Antibody substitutions at the surface of a bacterial UPF0175 family protein

The target, a bacterial UPF0175 family protein or one domain of it: MPLKKIELSFPSEVLEMLATTYQDNADVIKEAAVLELYREGKISSGKAAEMLGMDRFEFIKYAGKKGIPFIRITPEELEEEVRLLEKI

The starting antibody Fv: VH: QVQLVQSGAEVKKPGASVKLSCKASGFNISKNYISWVRQAPGQGLEWMGEILQHFDLDNYAQKFQGRVTITADTSTSTAYMELSSLRSEDTAVYYCARRQLRELFRLDDELDKNHFSWGQGTLVTVSS VL: DIQMTQSPSSLSASVGDKVTITCHASQGISNELAWYQQKPGKAPKPLIYAASSLESGVPSRFSGGGSGADYTLTISSLQPEDFATYYCQQLYISPRTFGQGTKVEIK

Computed backbone of the complex, before any changes:
Amino acid sequence: MPLKKIELSFPSEVLEMLATTYQDNADVIKEAAVLELYREGKISSGKAAEMLGMDRFEFIKYAGKKGIPFIRITPEELEEEVRLLEKI
Amino acid sequence: QVQLVQSGAEVKKPGASVKLSCKASGFNISKNYISWVRQAPGQGLEWMGEILQHFDLDNYAQKFQGRVTITADTSTSTAYMELSSLRSEDTAVYYCARRQLRELFRLDDELDKNHFSWGQGTLVTVSS
Amino acid sequence: DIQMTQSPSSLSASVGDKVTITCHASQGISNELAWYQQKPGKAPKPLIYAASSLESGVPSRFSGGGSGADYTLTISSLQPEDFATYYCQQLYISPRTFGQGTKVEIK
Repeated sequence: MPLKKIELSFPSEVLEMLATTYQDNADVIKEAAVLELYREGKISSGKAAEMLGMDRFEFIKYAGKKGIPFIRITPEELEEEVRLLEKI
Repeated sequence: QVQLVQSGAEVKKPGASVKLSCKASGFNISKNYISWVRQAPGQGLEWMGEILQHFDLDNYAQKFQGRVTITADTSTSTAYMELSSLRSEDTAVYYCARRQLRELFRLDDELDKNHFSWGQGTLVTVSS
Repeated sequence: DIQMTQSPSSLSASVGDKVTITCHASQGISNELAWYQQKPGKAPKPLIYAASSLESGVPSRFSGGGSGADYTLTISSLQPEDFATYYCQQLYISPRTFGQGTKVEIK
């Protein structure tokens, strides 16, 4: 699989918030990109897991902790569920 | 150069707890699965649980749920396993083991050639 | 939990023999299977990951195969140092269960 490289510039304060080393910063940025592709529905949970080197069920658990549910519901459906919960 | 070095043998009485350590070198402990596996005398291998700390993931075998806790300290590159409410059946050699994440966005020469690595084992004896 | 059943539980073979050990999973595990060699008093030694990929430094006489729920470890020409117990482990889903082991004895 061919890899392409890009060079990015960040304010130093942003890098310090991400991680303690430049290699760790790069890893965090790649992971955020995979999560965003998954959140947008551009890649499956299986593809996202493969990209991060974990098994699919572990990725689903991780993404769930980040607020990305495996069963995709619309914002309207989510808002309706919240209103129903408020009535109890 | 990947290495896992475990703490020394322990002798415990029933009802006590034990906390074992596993010092890692040659890799980032938080970005690898660290698991604990035990082997009672004359028996096979029994998986206890795992942690993948960077992603805040852990899993435990149901048999040990509530009695085992696996943690890692990245500042000292050391993983721990604590087993509580010890019984004589917990007498075993306890191994820590590492399983590499093979991410697609890494070059082949950036990956460790070994997918797994095991510590030397720690004997825990539980007797009255 | 996925149950892993190895066959045979033990075998005796001569130096130079081809040895095949099988591992059956109670459901499909998508090639997420490892093989280990263990000698008395030693930690398990990784041999195979992902069903068929050799760990670094493992002699080429070892090979892994199979798919779905059924997997094999093959030693093409048994050597005296291959006397050991062999374990499979599924890594498809937690808990990451082991087979019961296969003891290989040299005649």

The site is mostly helical. It offers acidic side chains (Asp24, Asp27, Glu31, Glu58), lysines (Lys30, Lys61, Lys65) and nonpolar surface (Met51, Leu52, Phe57, Tyr62), with Leu3 and Gly53 to Asp55 in loops. Antibody residues are marked heavy or light and numbered sequentially along each chain; all others are the target's. Every structure and outcome here is computed, and none comes from an assay. Each step is compared with the template, the best design so far, which stays the same unless a variant improves on it.

1. Heavy Tyr33, in CDR-H1, rests against target Glu58 and hydrogen bonds to it. Does phenylalanine in place of Tyr33 do anything to binding? Yes, it greatly weakens predicted binding. The variant has no reliable placement on the target. Phenylalanine keeps the ring but lacks the hydroxyl, so that hydrogen bond probably matters.

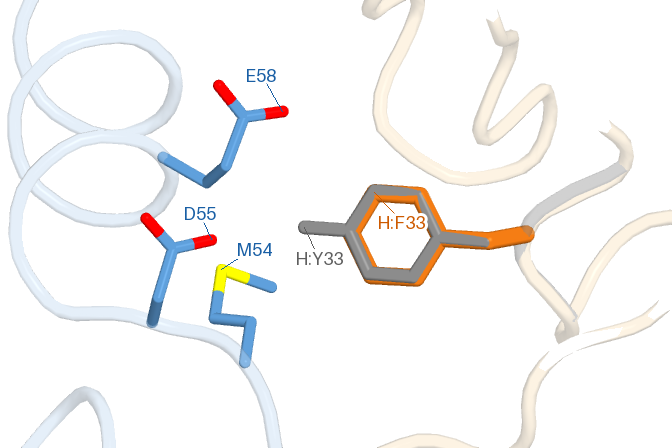
Phenylalanine in place of heavy Tyr33, overlaid on the template's pose near Met54, Asp55 and Glu58, with the old side chain gray, the new one orange and the target blue. The close-ups each come from a single predicted structure, whose polar contacts are dashed; the text counts only contacts that most of the models share.

2. Heavy Leu57, in CDR-H2, lies against target Glu58, Lys61 and Tyr62. Is the variant with lysine in place of Leu57 predicted to bind more strongly? No, it appears to bind far more weakly. Its contacts are uncertain, but lysine gives up a branched nonpolar shape and may bring an unwelcome positive charge toward Lys61.

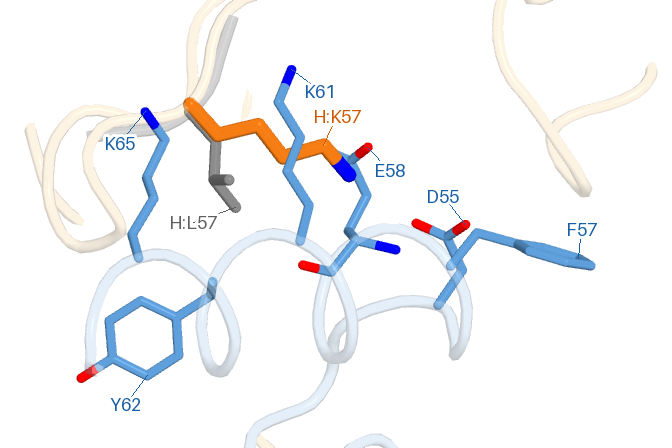
Lysine in place of heavy Leu57, overlaid on the template's pose near Glu58, Lys61 and Tyr62.

3. Light Tyr92, in CDR-L3, only grazes target Asp55. What is the predicted consequence of leucine in place of Tyr92? Probably much weaker engagement. No dependable pose emerges, and the loss of so faint a contact does not explain the result.

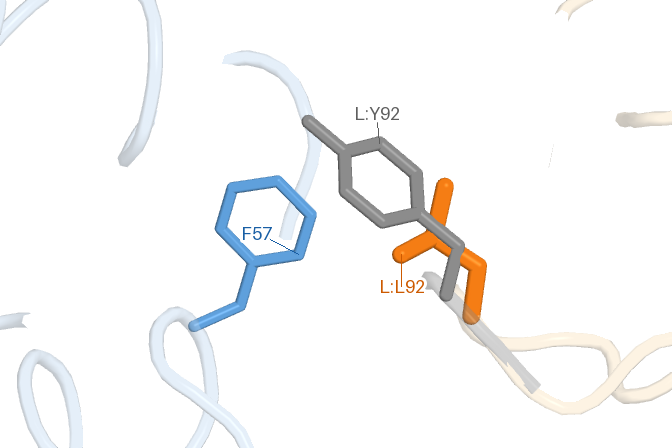
Leucine in place of light Tyr92, beside target Phe57.

4. Heavy Leu57 meets target Glu58, Lys61 and Tyr62, while light Tyr92 brushes Asp55. Do asparagine in place of Leu57 and leucine in place of Tyr92 together affect binding? Yes, predicted binding falls sharply. The arrangement of the complex is unresolved. The light substitution is already costly alone, so this says little about asparagine.

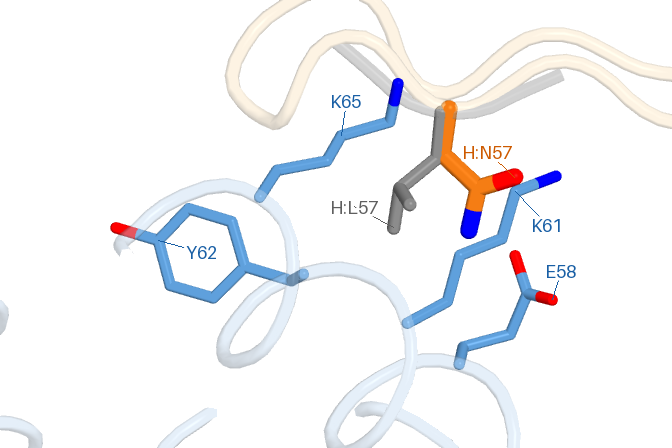
Asparagine in place of heavy Leu57, overlaid on the template's pose near Glu58, Lys61 and Tyr62.

5. Heavy Leu104, in CDR-H3, touches target Met1, Glu50 and Met51, and forms a backbone-to-backbone hydrogen bond with Met51. Is binding predicted to be stronger with glycine in place of Leu104 and tyrosine in place of heavy Leu57, the neighbor of Tyr62? No, it appears far weaker. The antibody has no clear position. Glycine may loosen the loop and tyrosine may crowd its site, but their effects cannot be separated.

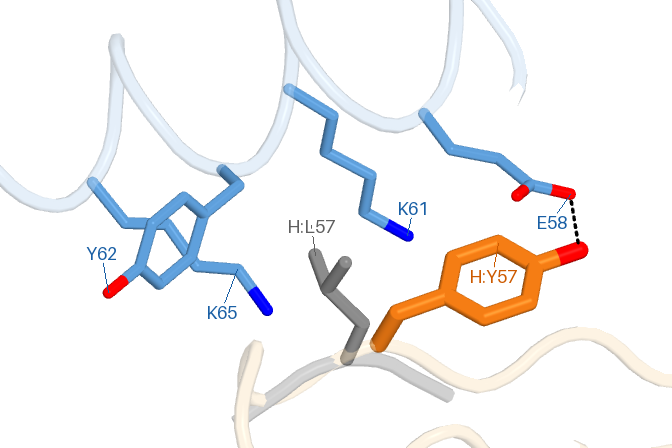
Tyrosine in place of heavy Leu57, with target Glu58, Lys61, Tyr62 and Lys65.

6. Light Arg96, in CDR-L3, forms a salt bridge with target Asp55. What is expected from glycine in place of Arg96? Probably much weaker engagement. The modelled pose becomes unreliable. Glycine has no side chain, so the light chain presumably loses its charged hold on the target.

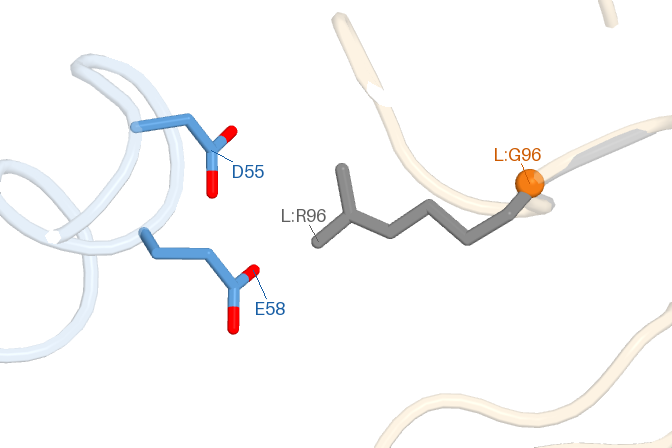
Glycine in place of light Arg96, overlaid on the template's pose near Asp55 and Glu58.

7. Heavy Lys31, in CDR-H1, makes salt bridges with target Asp24 and Asp27. Does valine in place of Lys31 change binding at all? Yes, it weakens predicted binding by a wide margin. New contacts cannot be assigned, but a short nonpolar side chain is likely a poor partner for two carboxylates.

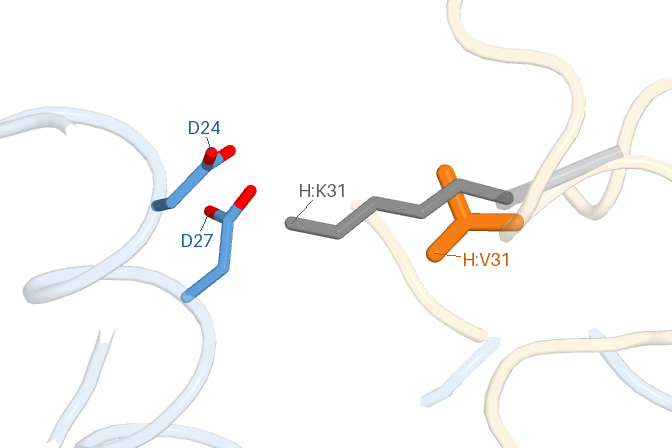
Valine in place of heavy Lys31, overlaid on the template's pose near Asp24 and Asp27.

8. Heavy Arg106, in CDR-H3, pairs with target Asp27 but sits near the like charge of Lys30; heavy Leu57 leans on Glu58, Lys61 and Tyr62. Is the variant with glutamine in place of Arg106 and threonine in place of Leu57 predicted to bind more strongly? No, it appears to bind more weakly. Its placement is doubtful. Lost charge pairing, reduced packing or both could be responsible.

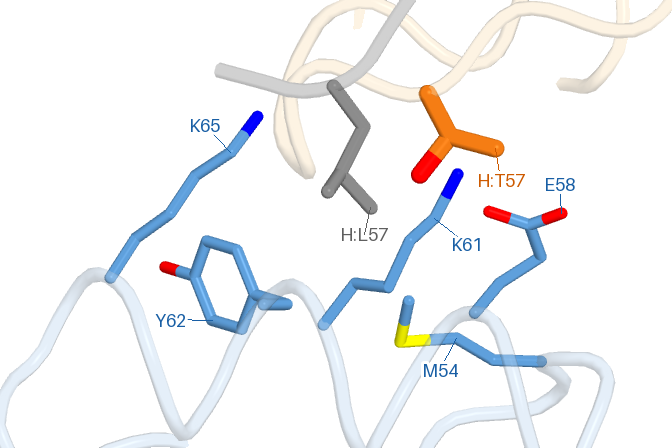
Threonine in place of heavy Leu57, with target Met54, Glu58, Lys61 and Tyr62.

9. Heavy Asn59, in CDR-H2, hydrogen bonds to target Glu58 and Lys61. What is the predicted effect of leucine in place of Asn59? Probably much weaker engagement. The complex settles into no trustworthy pose. Leucine is similar in size but has no polar group, which may leave two charged neighbors poorly satisfied.

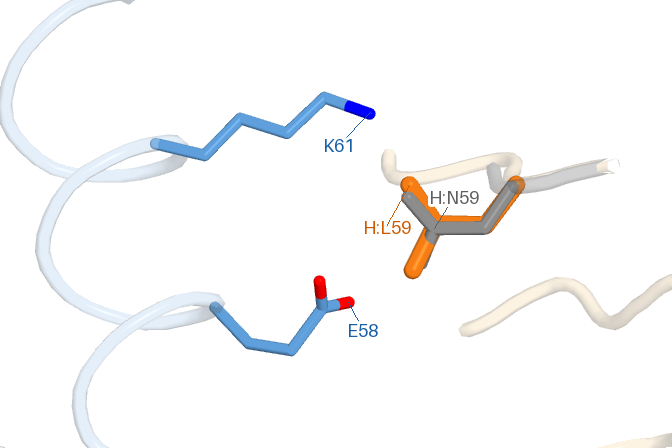
Leucine in place of heavy Asn59, overlaid on the template's pose near Glu58 and Lys61.

10. Heavy Arg106 lies near both its partner, target Asp27, and the positive Lys30. Does tyrosine in place of Arg106 do anything to binding? Yes, it weakens predicted binding. Where tyrosine sits is uncertain. Losing the positive charge seems to cost more than any relief near Lys30 returns, which also fits the glutamine variant.

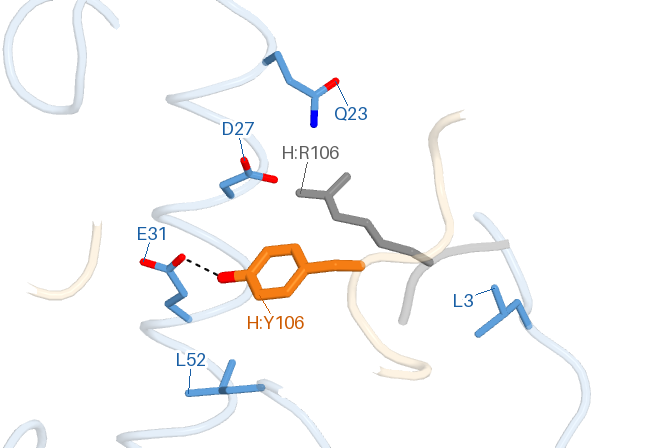
Tyrosine in place of heavy Arg106, with target Leu3, Gln23, Asp27, Glu31 and Leu52.

11. Heavy Phe105, in CDR-H3, nestles against target Lys30 and Met51. Is the variant with glutamate in place of Phe105 predicted to bind more strongly? No, it appears to bind much more weakly. No convincing pose results. Although a lysine is nearby, this spot seems to need a broad nonpolar surface more than an opposite charge.

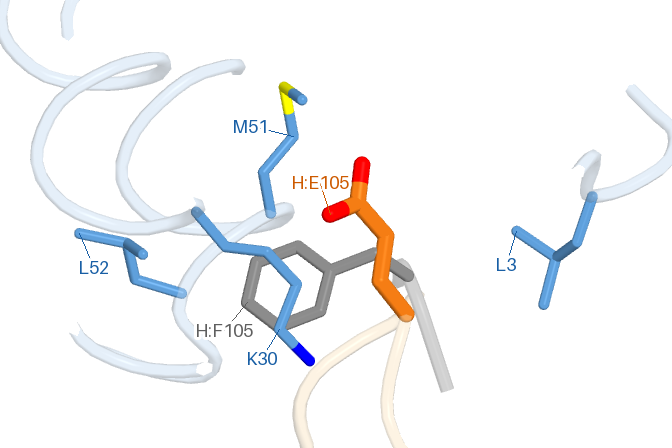
Glutamate in place of heavy Phe105, with target Leu3, Lys30, Met51 and Leu52.

12. Heavy Leu57 covers parts of target Glu58, Lys61 and Tyr62. What is the expected consequence of serine in place of Leu57? Probably weaker engagement, though the loss is smaller than with lysine. The contacts are again unclear. Serine is likely too small to cover this surface, and every replacement here is consistent with a preference for leucine's size and nonpolar shape.

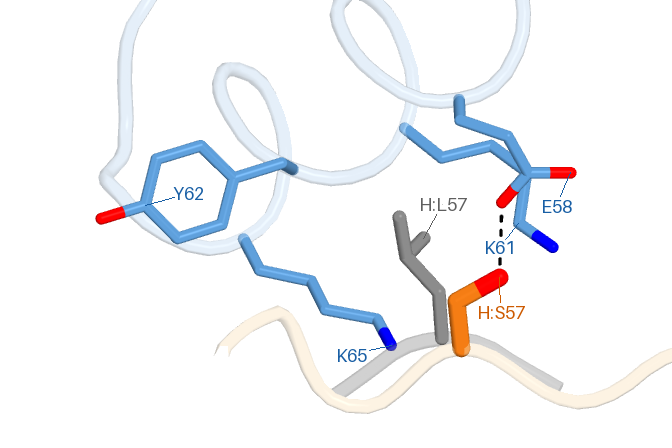
Serine in place of heavy Leu57, with target Glu58, Lys61, Tyr62 and Lys65.

13. Heavy Glu103, in CDR-H3, rests on target Leu52, close to the like charge of Glu31. Does aspartate in place of Glu103 affect binding? Yes, it strengthens predicted binding, and this variant becomes the template. Heavy Asp103 keeps the Leu52 contact without approaching Glu31 so closely, so shortening the side chain by one carbon probably eases repulsion. Elsewhere, heavy Arg99 gains a salt bridge with Asp55, and heavy Arg106 loses its bridge with Asp27.

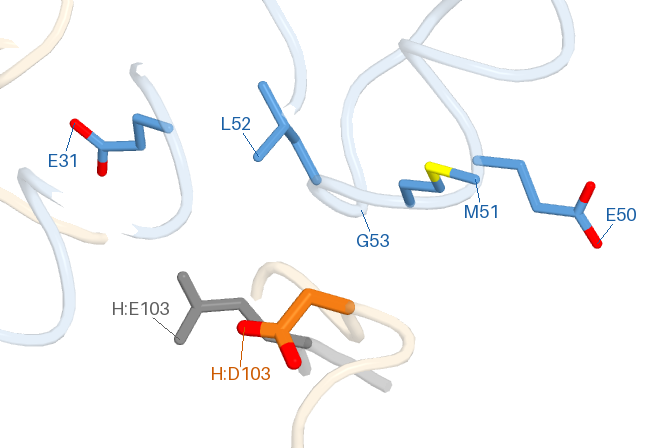
Aspartate in place of heavy Glu103, with target Glu31, Met51, Leu52 and Gly53.

14. In this template, light Tyr92 lies against target Phe57, while heavy Leu111, in CDR-H3, has no lasting target contact. Is the variant with histidine in place of Tyr92 and tyrosine in place of Leu111 predicted to bind more strongly? Yes, it appears to, and both substitutions join the template. Light His92 just brushes Asp55, and heavy Tyr111 likewise makes no lasting contact. Heavy Asp56 gains a backbone hydrogen bond with Lys65, while heavy Arg99 loses its Asp55 bridge. These contacts do not clearly explain the gain, and neither substitution can be credited alone.

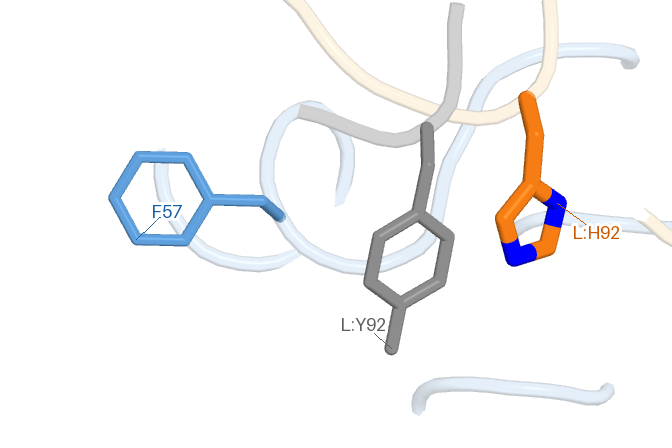
Histidine in place of light Tyr92, beside target Phe57.

15. Heavy Leu104 now touches target Glu50 and Met51, keeping its backbone bond with Met51. What is the predicted consequence of glutamate in place of Leu104? Probably no real change in engagement, so leucine stays. Glutamate preserves those contacts, reaches Met1 and forms a salt bridge with Lys47, but it also brings negative charge near Glu50. Attraction and repulsion plausibly cancel.

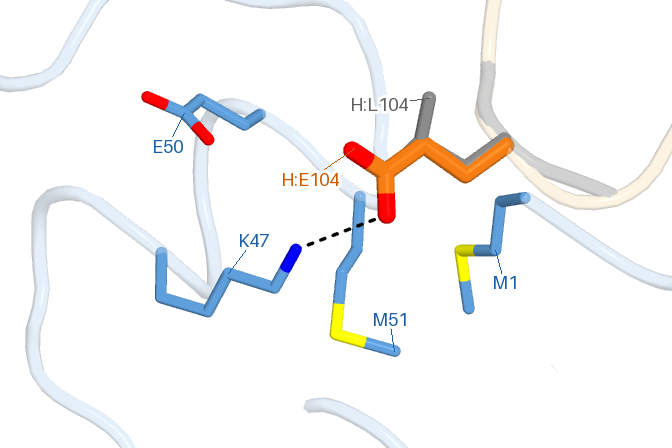
Glutamate in place of heavy Leu104, with target Met1, Lys47, Glu50 and Met51.

16. Light Arg96 now bridges both target Asp55 and Glu58, and heavy Leu104 still meets Glu50 and Met51. Do glycine in place of Arg96 and isoleucine in place of Leu104 alter binding? Yes, they weaken predicted binding, and neither is kept. Isoleucine retains the Met51 packing and backbone bond but loses Glu50, and glycine makes no steady contact. Heavy Arg99 picks up Asp55, yet light Glu32 comes near that same acid and heavy Tyr33 loses its hydrogen bond to Glu58. Given step 6, the missing arginine is a likely cause, though isoleucine may contribute.

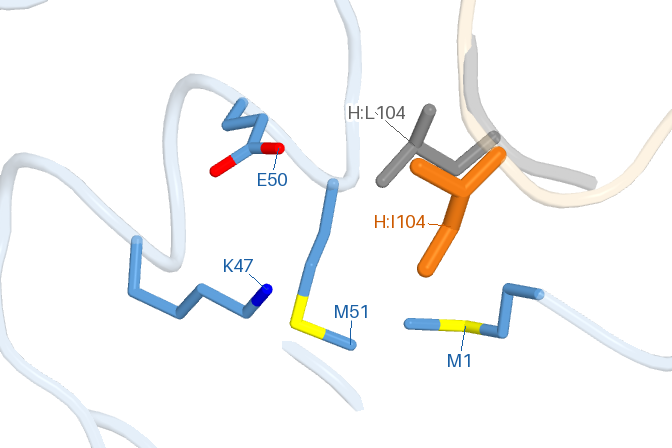
Isoleucine in place of heavy Leu104, with target Met1, Lys47, Glu50 and Met51.

17. Heavy Leu101, in CDR-H3, sits against target Gly53. Is the variant with arginine in place of Leu101 predicted to bind more strongly? Yes, it appears to bind more strongly, and it becomes the template. Arginine keeps the Gly53 contact and adds a hydrogen bond to the backbone of Leu52, probably because its long chain can pack while its tip donates to a carbonyl. Heavy Asp58 also gains a salt bridge with Lys61, while heavy Asn59 loses its bond to Glu58.

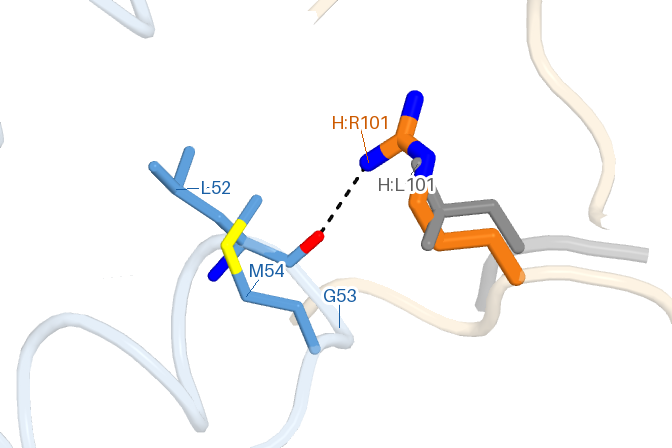
Arginine in place of heavy Leu101, with target Leu52, Gly53 and Met54.

The best design overall carries heavy Arg101, Asp103 and Tyr111 and light His92. It is predicted to bind far more strongly than the starting antibody, and its modelled interface is well defined.

Its sequences: VH: QVQLVQSGAEVKKPGASVKLSCKASGFNISKNYISWVRQAPGQGLEWMGEILQHFDLDNYAQKFQGRVTITADTSTSTAYMELSSLRSEDTAVYYCARRQRRDLFRLDDEYDKNHFSWGQGTLVTVSS VL: DIQMTQSPSSLSASVGDKVTITCHASQGISNELAWYQQKPGKAPKPLIYAASSLESGVPSRFSGGGSGADYTLTISSLQPEDFATYYCQQLHISPRTFGQGTKVEIK

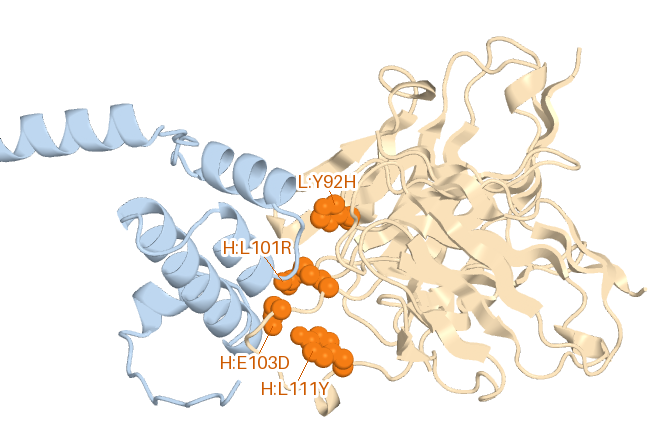
The whole final complex, with the target pale blue, the antibody pale orange and the side chains that differ from the start as orange spheres.

What, then, does this target want from a binder? The predictions favor positive side chains facing its acids: heavy Lys31 at Asp24 and Asp27, heavy Arg106 at Asp27, a bridge present again in the final model, and light Arg96 at Asp55 and Glu58. They also favor the hydroxyl of heavy Tyr33 at Glu58, and a polar side chain at heavy 59, although its hydrogen bonds do not persist.

Among these polar contacts, the models prefer nonpolar packing from heavy Leu57 against Met54 and Tyr62, and from heavy Phe105 against Lys30, Val34 and Met51. Heavy His54, Phe55, Asp56 and Leu107 and light Ile93 also make contacts, but are untested.

Along target Met51 to Gly53, the predictions favor a long hydrogen bond donor at heavy 101 and the shorter acid at heavy 103. Heavy 104 accepts leucine or glutamate, both keeping the backbone bond to Met51. Light His92 and heavy Tyr111 are supported only as a pair. The predictions argue against stripping the charges and polar groups that face the target's acids, putting charged or small polar residues into the nonpolar contacts at heavy 57 and 105, placing leucine at light 92, and extending an acid toward Glu31.